# Side-chain swaps in a minibinder against ribosomal protein S17

The target is the archaeal 30S ribosomal protein S17.

Target sequence: MRGQILEGTVVSDKAERTVTVERSFYKFIRKYERYEKRKSKIKAHKPDCIEVRVGDTVKIAECRPLSKTKNFVVVEVKGEE

Starting minibinder sequence: SRREIRRLIRRLKQAEGRDEILDIAERLRDVAPSEMMVELLIFLQNNVAWAESSAEVRAIKDEWAQNVEDLFEAQ

The two are predicted to dock like this:
């Protein structure tokens, strides 16, 4: 299954219809025998119907078909009812 | 297989073009041994696809290679 749904925090919305979403993951560090929190960034398209701002926690979904392999789209802003 | 996974990682480290990197990454996602490896491949694929220059592509791949080394170099 290739359609991934990821969660992260918006750290940039400066590009047109695009946000940069930062995500944490845990990496095992063998030298210290413990997990260490690391961060990476993912760019995602912002659809016109969803208002997104820097600081928001969002869900982003990998678009299909995956042959393009580059597309995530914001599908939800979390914490809003 | 583990041997195939190591071969694909080595090929990805040696790849220089956007299309080659994305193709190898897609193949590696099919055989990835862990959720963490899949996540690192997703970061690689996304950042390489949005990259605007060959220098940027190379930098992204090099960072990925370091993260994989930290993940897989258990020895």
């Amino acid at each position: 299954m290739r359609g991934q749904i990821l969660e992260g925090t918006v750290v940039s919305d400066k590009a047109e219809r695009t946000v940069t979403v930062e995500r944490s993951f845990y990496k095992f560090i063998r030298k210290y025998e413990r997990y260490e929190k690391r961060k990476s960034k993912i760019k995602a398209h912002k659809p016109d119907c969803i208002e997104v701002r820097v600081g928001d926690t969002v869900k982003i979904a990998e678009c299909r078909p995956l042959s393009k392999t580059k597309n995530f789209v914001v599908v939800e802003v979390k914490g809003e009812e | 297989s583990r041997r195939e996974i190591r071969r694909l990682i080595r090929r990805l480290k040696q790849a220089e073009g956007r299309d080659e990197i994305l193709d190898i990454a897609e193949r590696l996602r099919d055989v990835a041994p862990s959720e963490m490896m899949v996540e690192l491949l997703i970061f690689l694929q996304n950042n390489v696809a949005w990259a605007e220059s060959s220098a940027e592509v190379r930098a992204i791949k090099d960072e990925w290679a370091q993260n994989v080394e930290d993940l897989f170099e258990a020895q």

All structures and binding outcomes described here come from a model, and none has been measured.

## Round 1: R29A

The swap R29A, in helix 2 of the binder, is predicted to impair binding severely. In the starting design, Arg29 forms a salt bridge with target Glu62 and a hydrogen bond to the backbone of target Arg2. The methyl group of alanine can supply neither, which may be why the model finds no reliable placement for the variant. The starting design remains the running best.

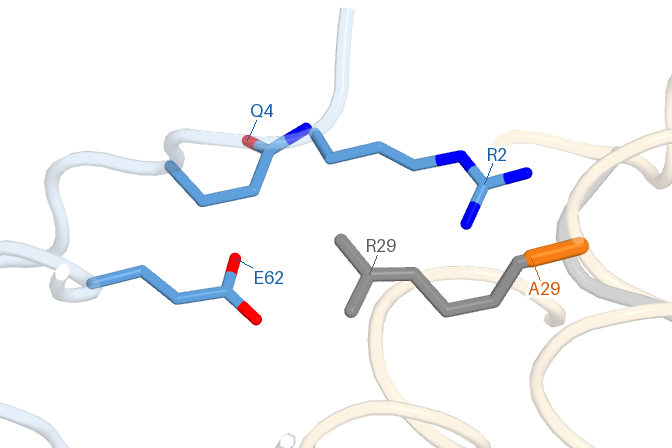
R29A is overlaid on the earlier pose near target Arg2, Gln4 and Glu62, with the old side chain gray, the new one orange and target residues blue. These views use one predicted model apiece and draw its polar contacts as dashes; some don't hold up in repeat predictions, and the text doesn't count them.

## Round 2: L22Q

With L22Q, also in helix 2, predicted affinity is essentially unchanged. Leu22 has no consistent contact with the target, and the more polar glutamine only grazes target Lys68. The position appears peripheral to the interface, and the swap is not kept.

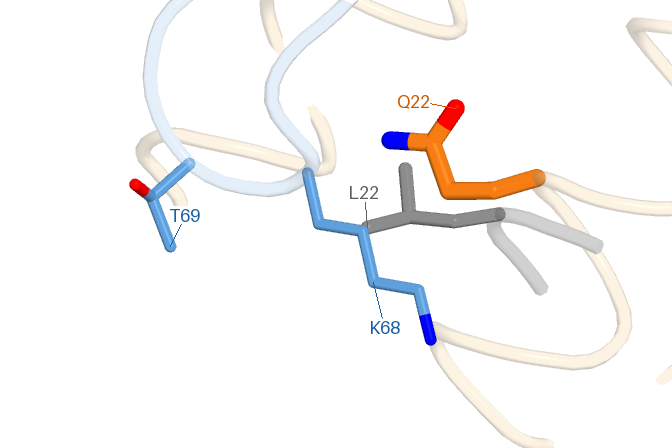
L22Q is shown with target Lys68 and Thr69.

## Round 3: F43Y

The helix 3 swap F43Y performs about as well in silico as the running best. Phe43 lies against target Arg23, Phe25, Ser40 and Ile42, and tyrosine retains this packing except at Arg23. Elsewhere, binder Arg29 comes close to the similarly charged target Arg2. The shared aromatic ring probably does the work, with no net benefit from the hydroxyl, and Phe43 stays.

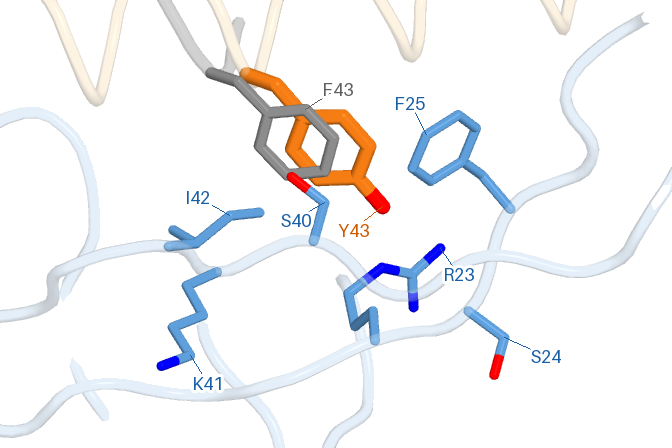
F43Y is shown among target Arg23, Phe25, Ser40 and Ile42.

## Round 4: I42F

I42F, in helix 3, makes the design far less likely to bind, by the model. The binder's Ile42 nestles against target Gln4 and Phe72, whereas the phenylalanine variant has no dependable pose. Both side chains are hydrophobic, so the larger, rigid ring may simply not fit. Isoleucine is retained.

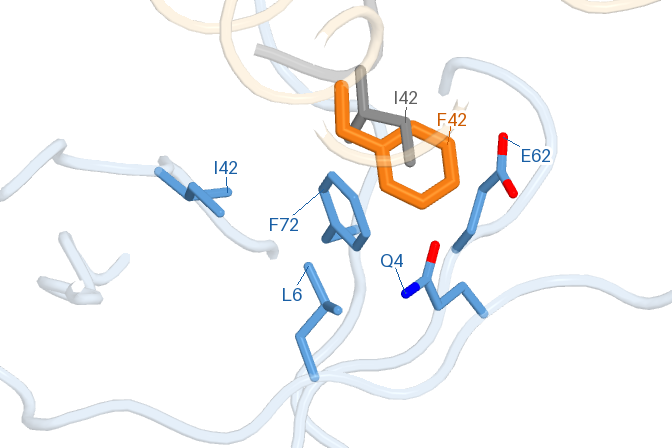
I42F is shown with target Gln4, Leu6, Ile42, Glu62 and Phe72.

## Round 5: I42S

Predicted affinity decreases sharply with I42S, which is discarded. The model cannot settle on a bound arrangement, and a small, polar serine probably fails to cover target Gln4 and Phe72 as isoleucine does. Together with round 4, this suggests that the site selects for both nonpolar character and shape.

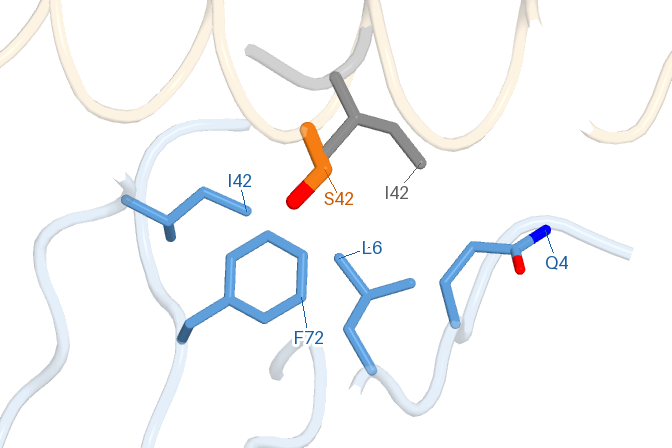
I42S is overlaid on the earlier pose beside target Gln4, Leu6, Ile42 and Phe72.

## Round 6: R29L and Q75F

The pair R29L and Q75F is far inferior by the score and is dropped. No trustworthy pose emerges. Leucine cannot reproduce the bonds from binder Arg29 to target Glu62 and Arg2, while Gln75, at the binder's C terminus, has no stable contact to lose. Round 1 makes position 29 the likelier cause, although the swaps are not separated here.

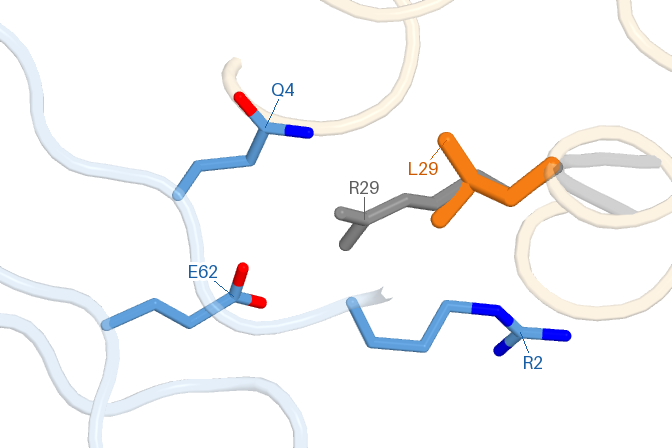
R29L is superimposed on the earlier pose with target Arg2, Gln4 and Glu62.

## Round 7: F43E and N47Y

Combining F43E and N47Y in helix 3 gives a design that underperforms in silico. Glu43 makes a salt bridge with target Arg23 and a hydrogen bond to target Ser40, and still meets target Ile42, but loses target Phe25. Tyr47 keeps the hydrogen bond that Asn47 makes to the backbone of target Lys41 and adds packing there and on Ser40.

The pose also shifts. Binder Met36 and Trp64 reach target Tyr35 and Phe25, respectively, binder Asp70 leaves target Lys27, and binder Arg29 approaches the positive charge of target Lys70. The new polar bonds may not repay the lost aromatic packing, but neither swap can be blamed alone, and neither is kept.

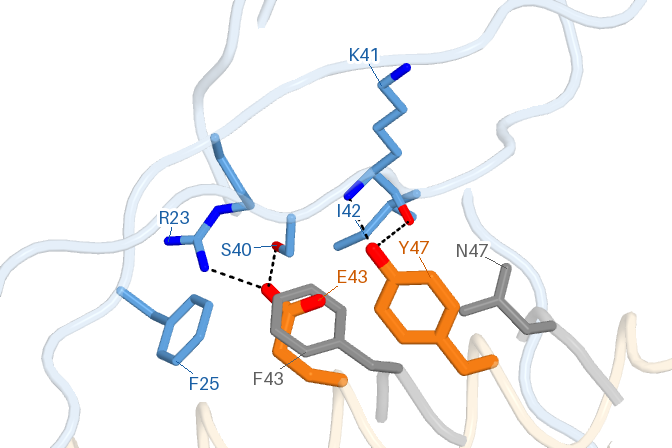
F43E and N47Y are shown with target Arg23, Phe25, Ser40, Lys41 and Ile42.

## Round 8: R29Y

R29Y is predicted to impair binding, though less drastically than R29A. The binder's placement is again uncertain. Tyrosine offers bulk and a hydroxyl but no positive charge to pair with target Glu62, a lack common to every replacement so far at this position. Arg29 stays.

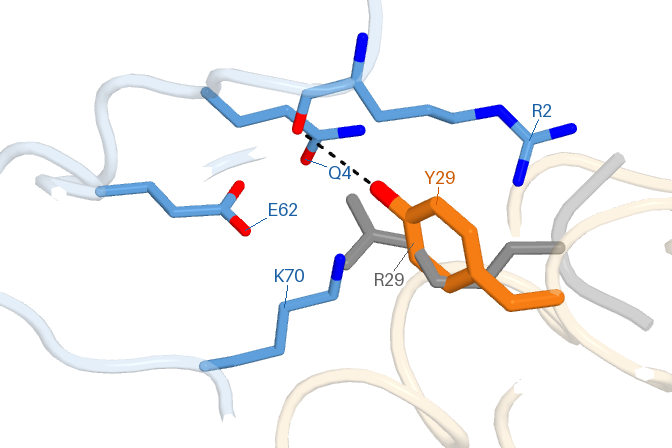
R29Y is shown near target Arg2, Gln4, Glu62 and Lys70.

## Round 9: N46E and E73D

Combining N46E in helix 3 and E73D in helix 4 gives a design that outperforms in silico and becomes the running best. Glu46 gives up the hydrogen bond from Asn46 to the backbone of target Lys43, but stays against target Ile42 and reaches target Phe72. Where Glu73 only brushes target Arg30, the shorter Asp73 rests against it in a salt bridge.

The binder repositions, bringing its Met36 onto target Tyr35 and its Trp64 onto target Phe25 and Ser40. Its Trp50 and Asp70 part from target Thr18 and Lys27, respectively. The new salt bridge and packing could explain the gain, but this round cannot apportion it between the swaps.

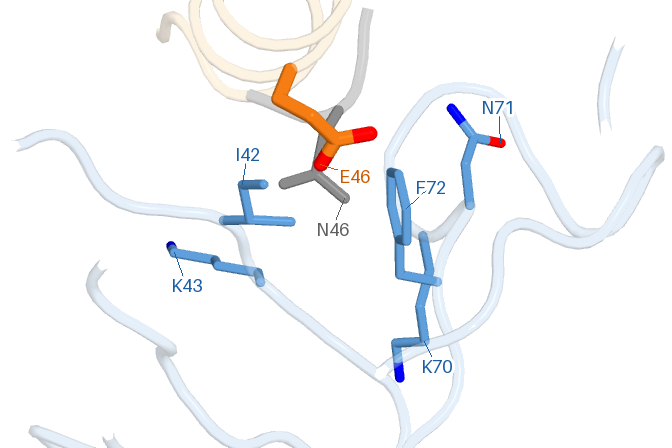
N46E is shown with target Ile42, Lys43, Lys70, Asn71 and Phe72.

## Round 10: E39R and I42T

With E39R and I42T in helix 3, the design is much less likely to bind, by the model, and is set aside. It has no credible pose. Arg39 puts a positive charge where Glu39 pairs with target Arg23, and Thr42 offers less nonpolar surface to target Gln4 and Phe72. Repulsion, poorer packing or both could be responsible.

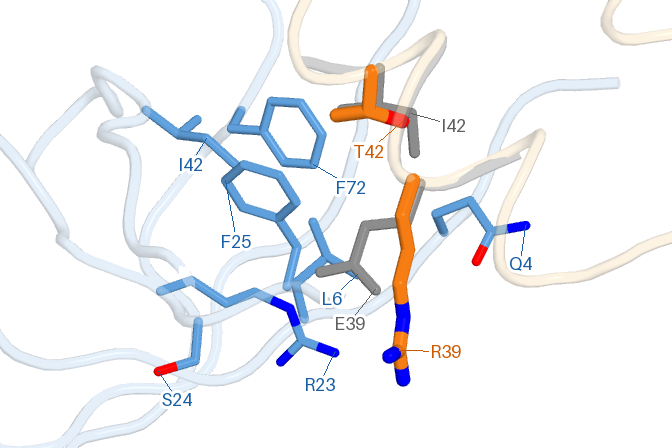
E39R and I42T are overlaid on the earlier pose near target Gln4, Arg23, Phe25 and Phe72.

## Round 11: N47Q

Predicted affinity increases with N47Q, which joins the running best. In the shifted pose, Asn47 makes only glancing contact with target Ser40 and Lys41. Gln47 forms a hydrogen bond to Ser40, and binder Phe43 gains packing against Lys41. The extra methylene plausibly brings the amide within reach of this target strand.

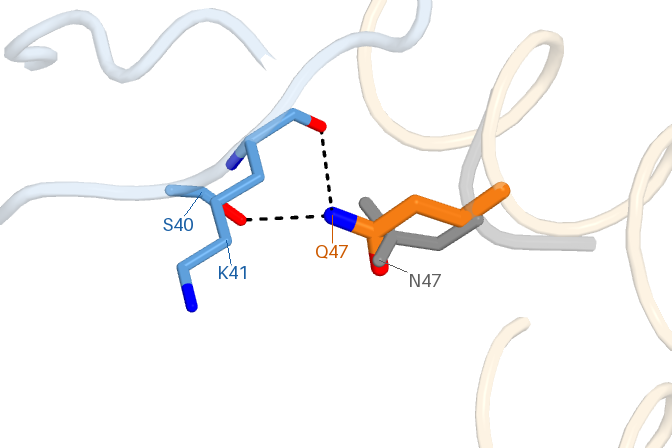
N47Q is shown beside target Ser40 and Lys41.

## Round 12: E39M

E39M is about level with the running best by the score. Methionine loses the salt bridge with target Arg23 but still lies along that side chain and also meets target Leu6. Binder Asp73 meanwhile loses its packing against target Arg30. Hydrophobic contact seems to offset these losses, so a negative charge at binder position 39 appears dispensable. Glu39 is nevertheless retained.

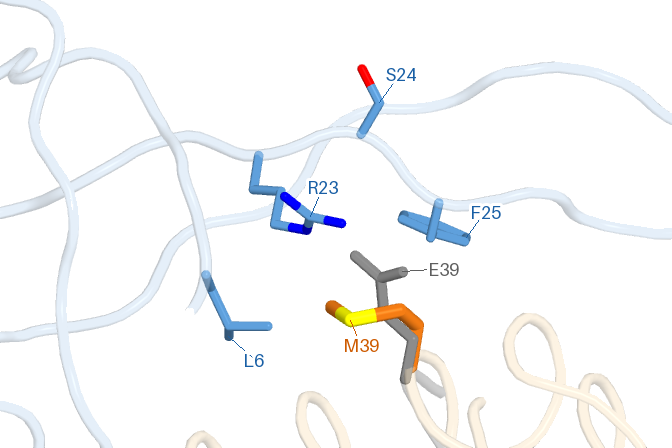
E39M is shown with target Leu6, Arg23, Ser24 and Phe25.

## Round 13: E46N

The reversion E46N is predicted to improve binding and is carried forward. Glu46 by now rests only on target Ile42. Asn46 keeps that contact and restores the hydrogen bond to the backbone of target Lys43, while binder Trp50 regains target Thr18. A short, neutral amide, able to donate as well as accept hydrogen bonds, probably suits this backbone better than a carboxylate. This also hints that E73D drives the gain in round 9, although position 47 differs between the two comparisons.

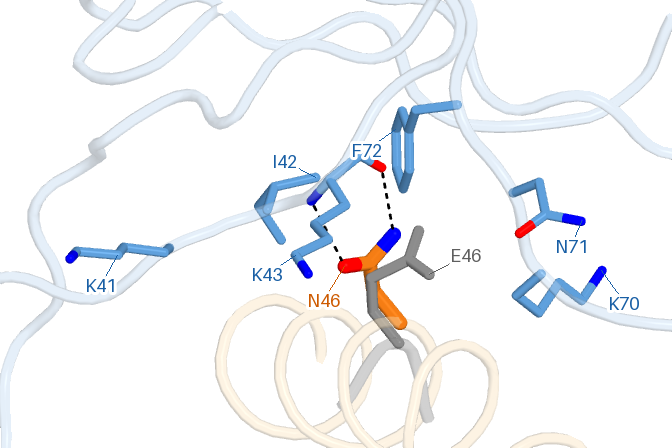
E46N is shown among target Lys41, Ile42, Lys43 and Phe72.

## Round 14: R29N and N46Q

Together, R29N and N46Q underperform by a wide margin in silico and are not adopted. The model gives no convincing complex. Asn29 lacks the length and charge of arginine for pairing with target Glu62, and the longer Gln46 may misalign its amide with the backbone of target Lys43. Earlier rounds implicate position 29, but a cost at position 46 cannot be excluded.

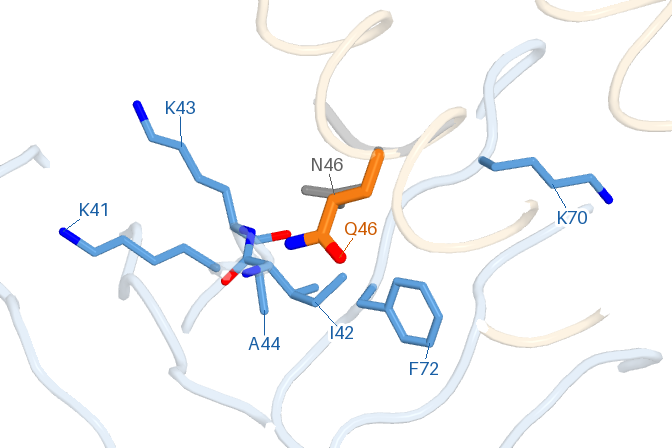
N46Q is superimposed on the earlier pose near target Ile42, Lys43, Ala44 and Phe72.

## Round 15: E69N

E69N, in helix 4, leaves the design about as likely to bind, by the model. Glu69 only skims target Arg30, and Asn69 has no persistent partner. So marginal a contact apparently contributes little, and the running best is unchanged.

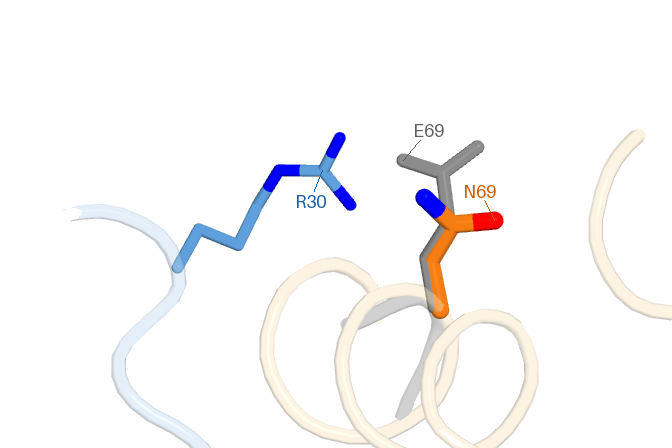
E69N is shown with target Arg30.

## Round 16: Q47N and W64F

The design carrying Q47N and W64F is inferior by the score and is not kept. Asn47 preserves the hydrogen bond that Gln47 now makes to the backbone of target Lys41, but loses the one to target Ser40. In helix 4, Phe64 scarcely reaches target Phe25 and Ser40, which the larger tryptophan covers. Both side chains may be too short, though their effects are not separated here.

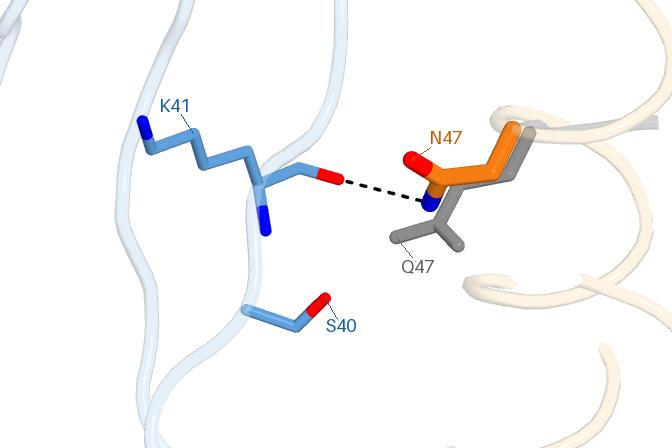
Q47N is shown beside target Ser40 and Lys41.

## What the predictions favor

The best design overall comes from round 13. It differs from the start only by N47Q and E73D, yet is far superior by the score, and its interface is modelled with confidence.

Final sequence: SRREIRRLIRRLKQAEGRDEILDIAERLRDVAPSEMMVELLIFLQNQVAWAESSAEVRAIKDEWAQNVEDLFDAQ

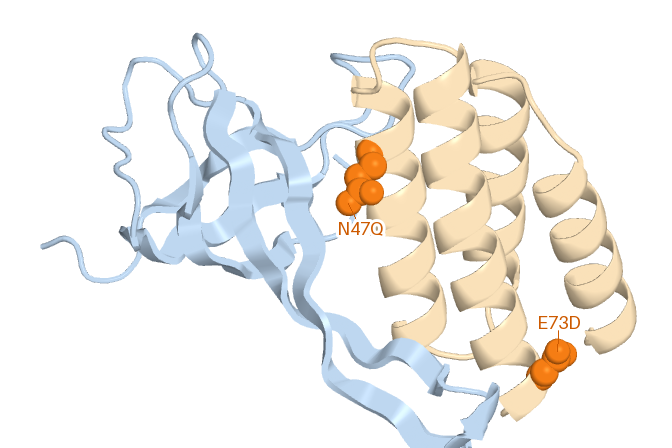
The final complex is shown with the target pale blue, the binder pale orange and the side chains changed from the start as orange spheres.

The predictions favor a binder whose helix 3 lays nonpolar side chains on the target's strands. Position 42 prefers isoleucine against target Gln4 and Phe72, and position 43 accepts phenylalanine or tyrosine against target Phe25 and Ile42. Beside them, amides of matched length are favored: Asn46 for the backbone of target Lys43, and Gln47 for target Ser40 and the Lys41 backbone. Binder Met36, Leu40 and Trp50 add packing, but their alternatives are untested.

On the flanking helices, the model favors Arg29 opposite target Glu62, since every variant lacking it fares worse. It also appears to favor Asp73 against target Arg30 and Trp64 over target Phe25 and Ser40, although neither is varied alone. Position 39 accommodates glutamate or methionine beside target Arg23, and the swaps at peripheral positions 22 and 69 make little difference.

The predictions argue against removing the binder's Arg29 or replacing its Ile42 with a bulky ring or a small polar group. On the weaker evidence of paired swaps, they also discourage a positive charge at binder position 39 and a carboxylate in place of the ring at position 43.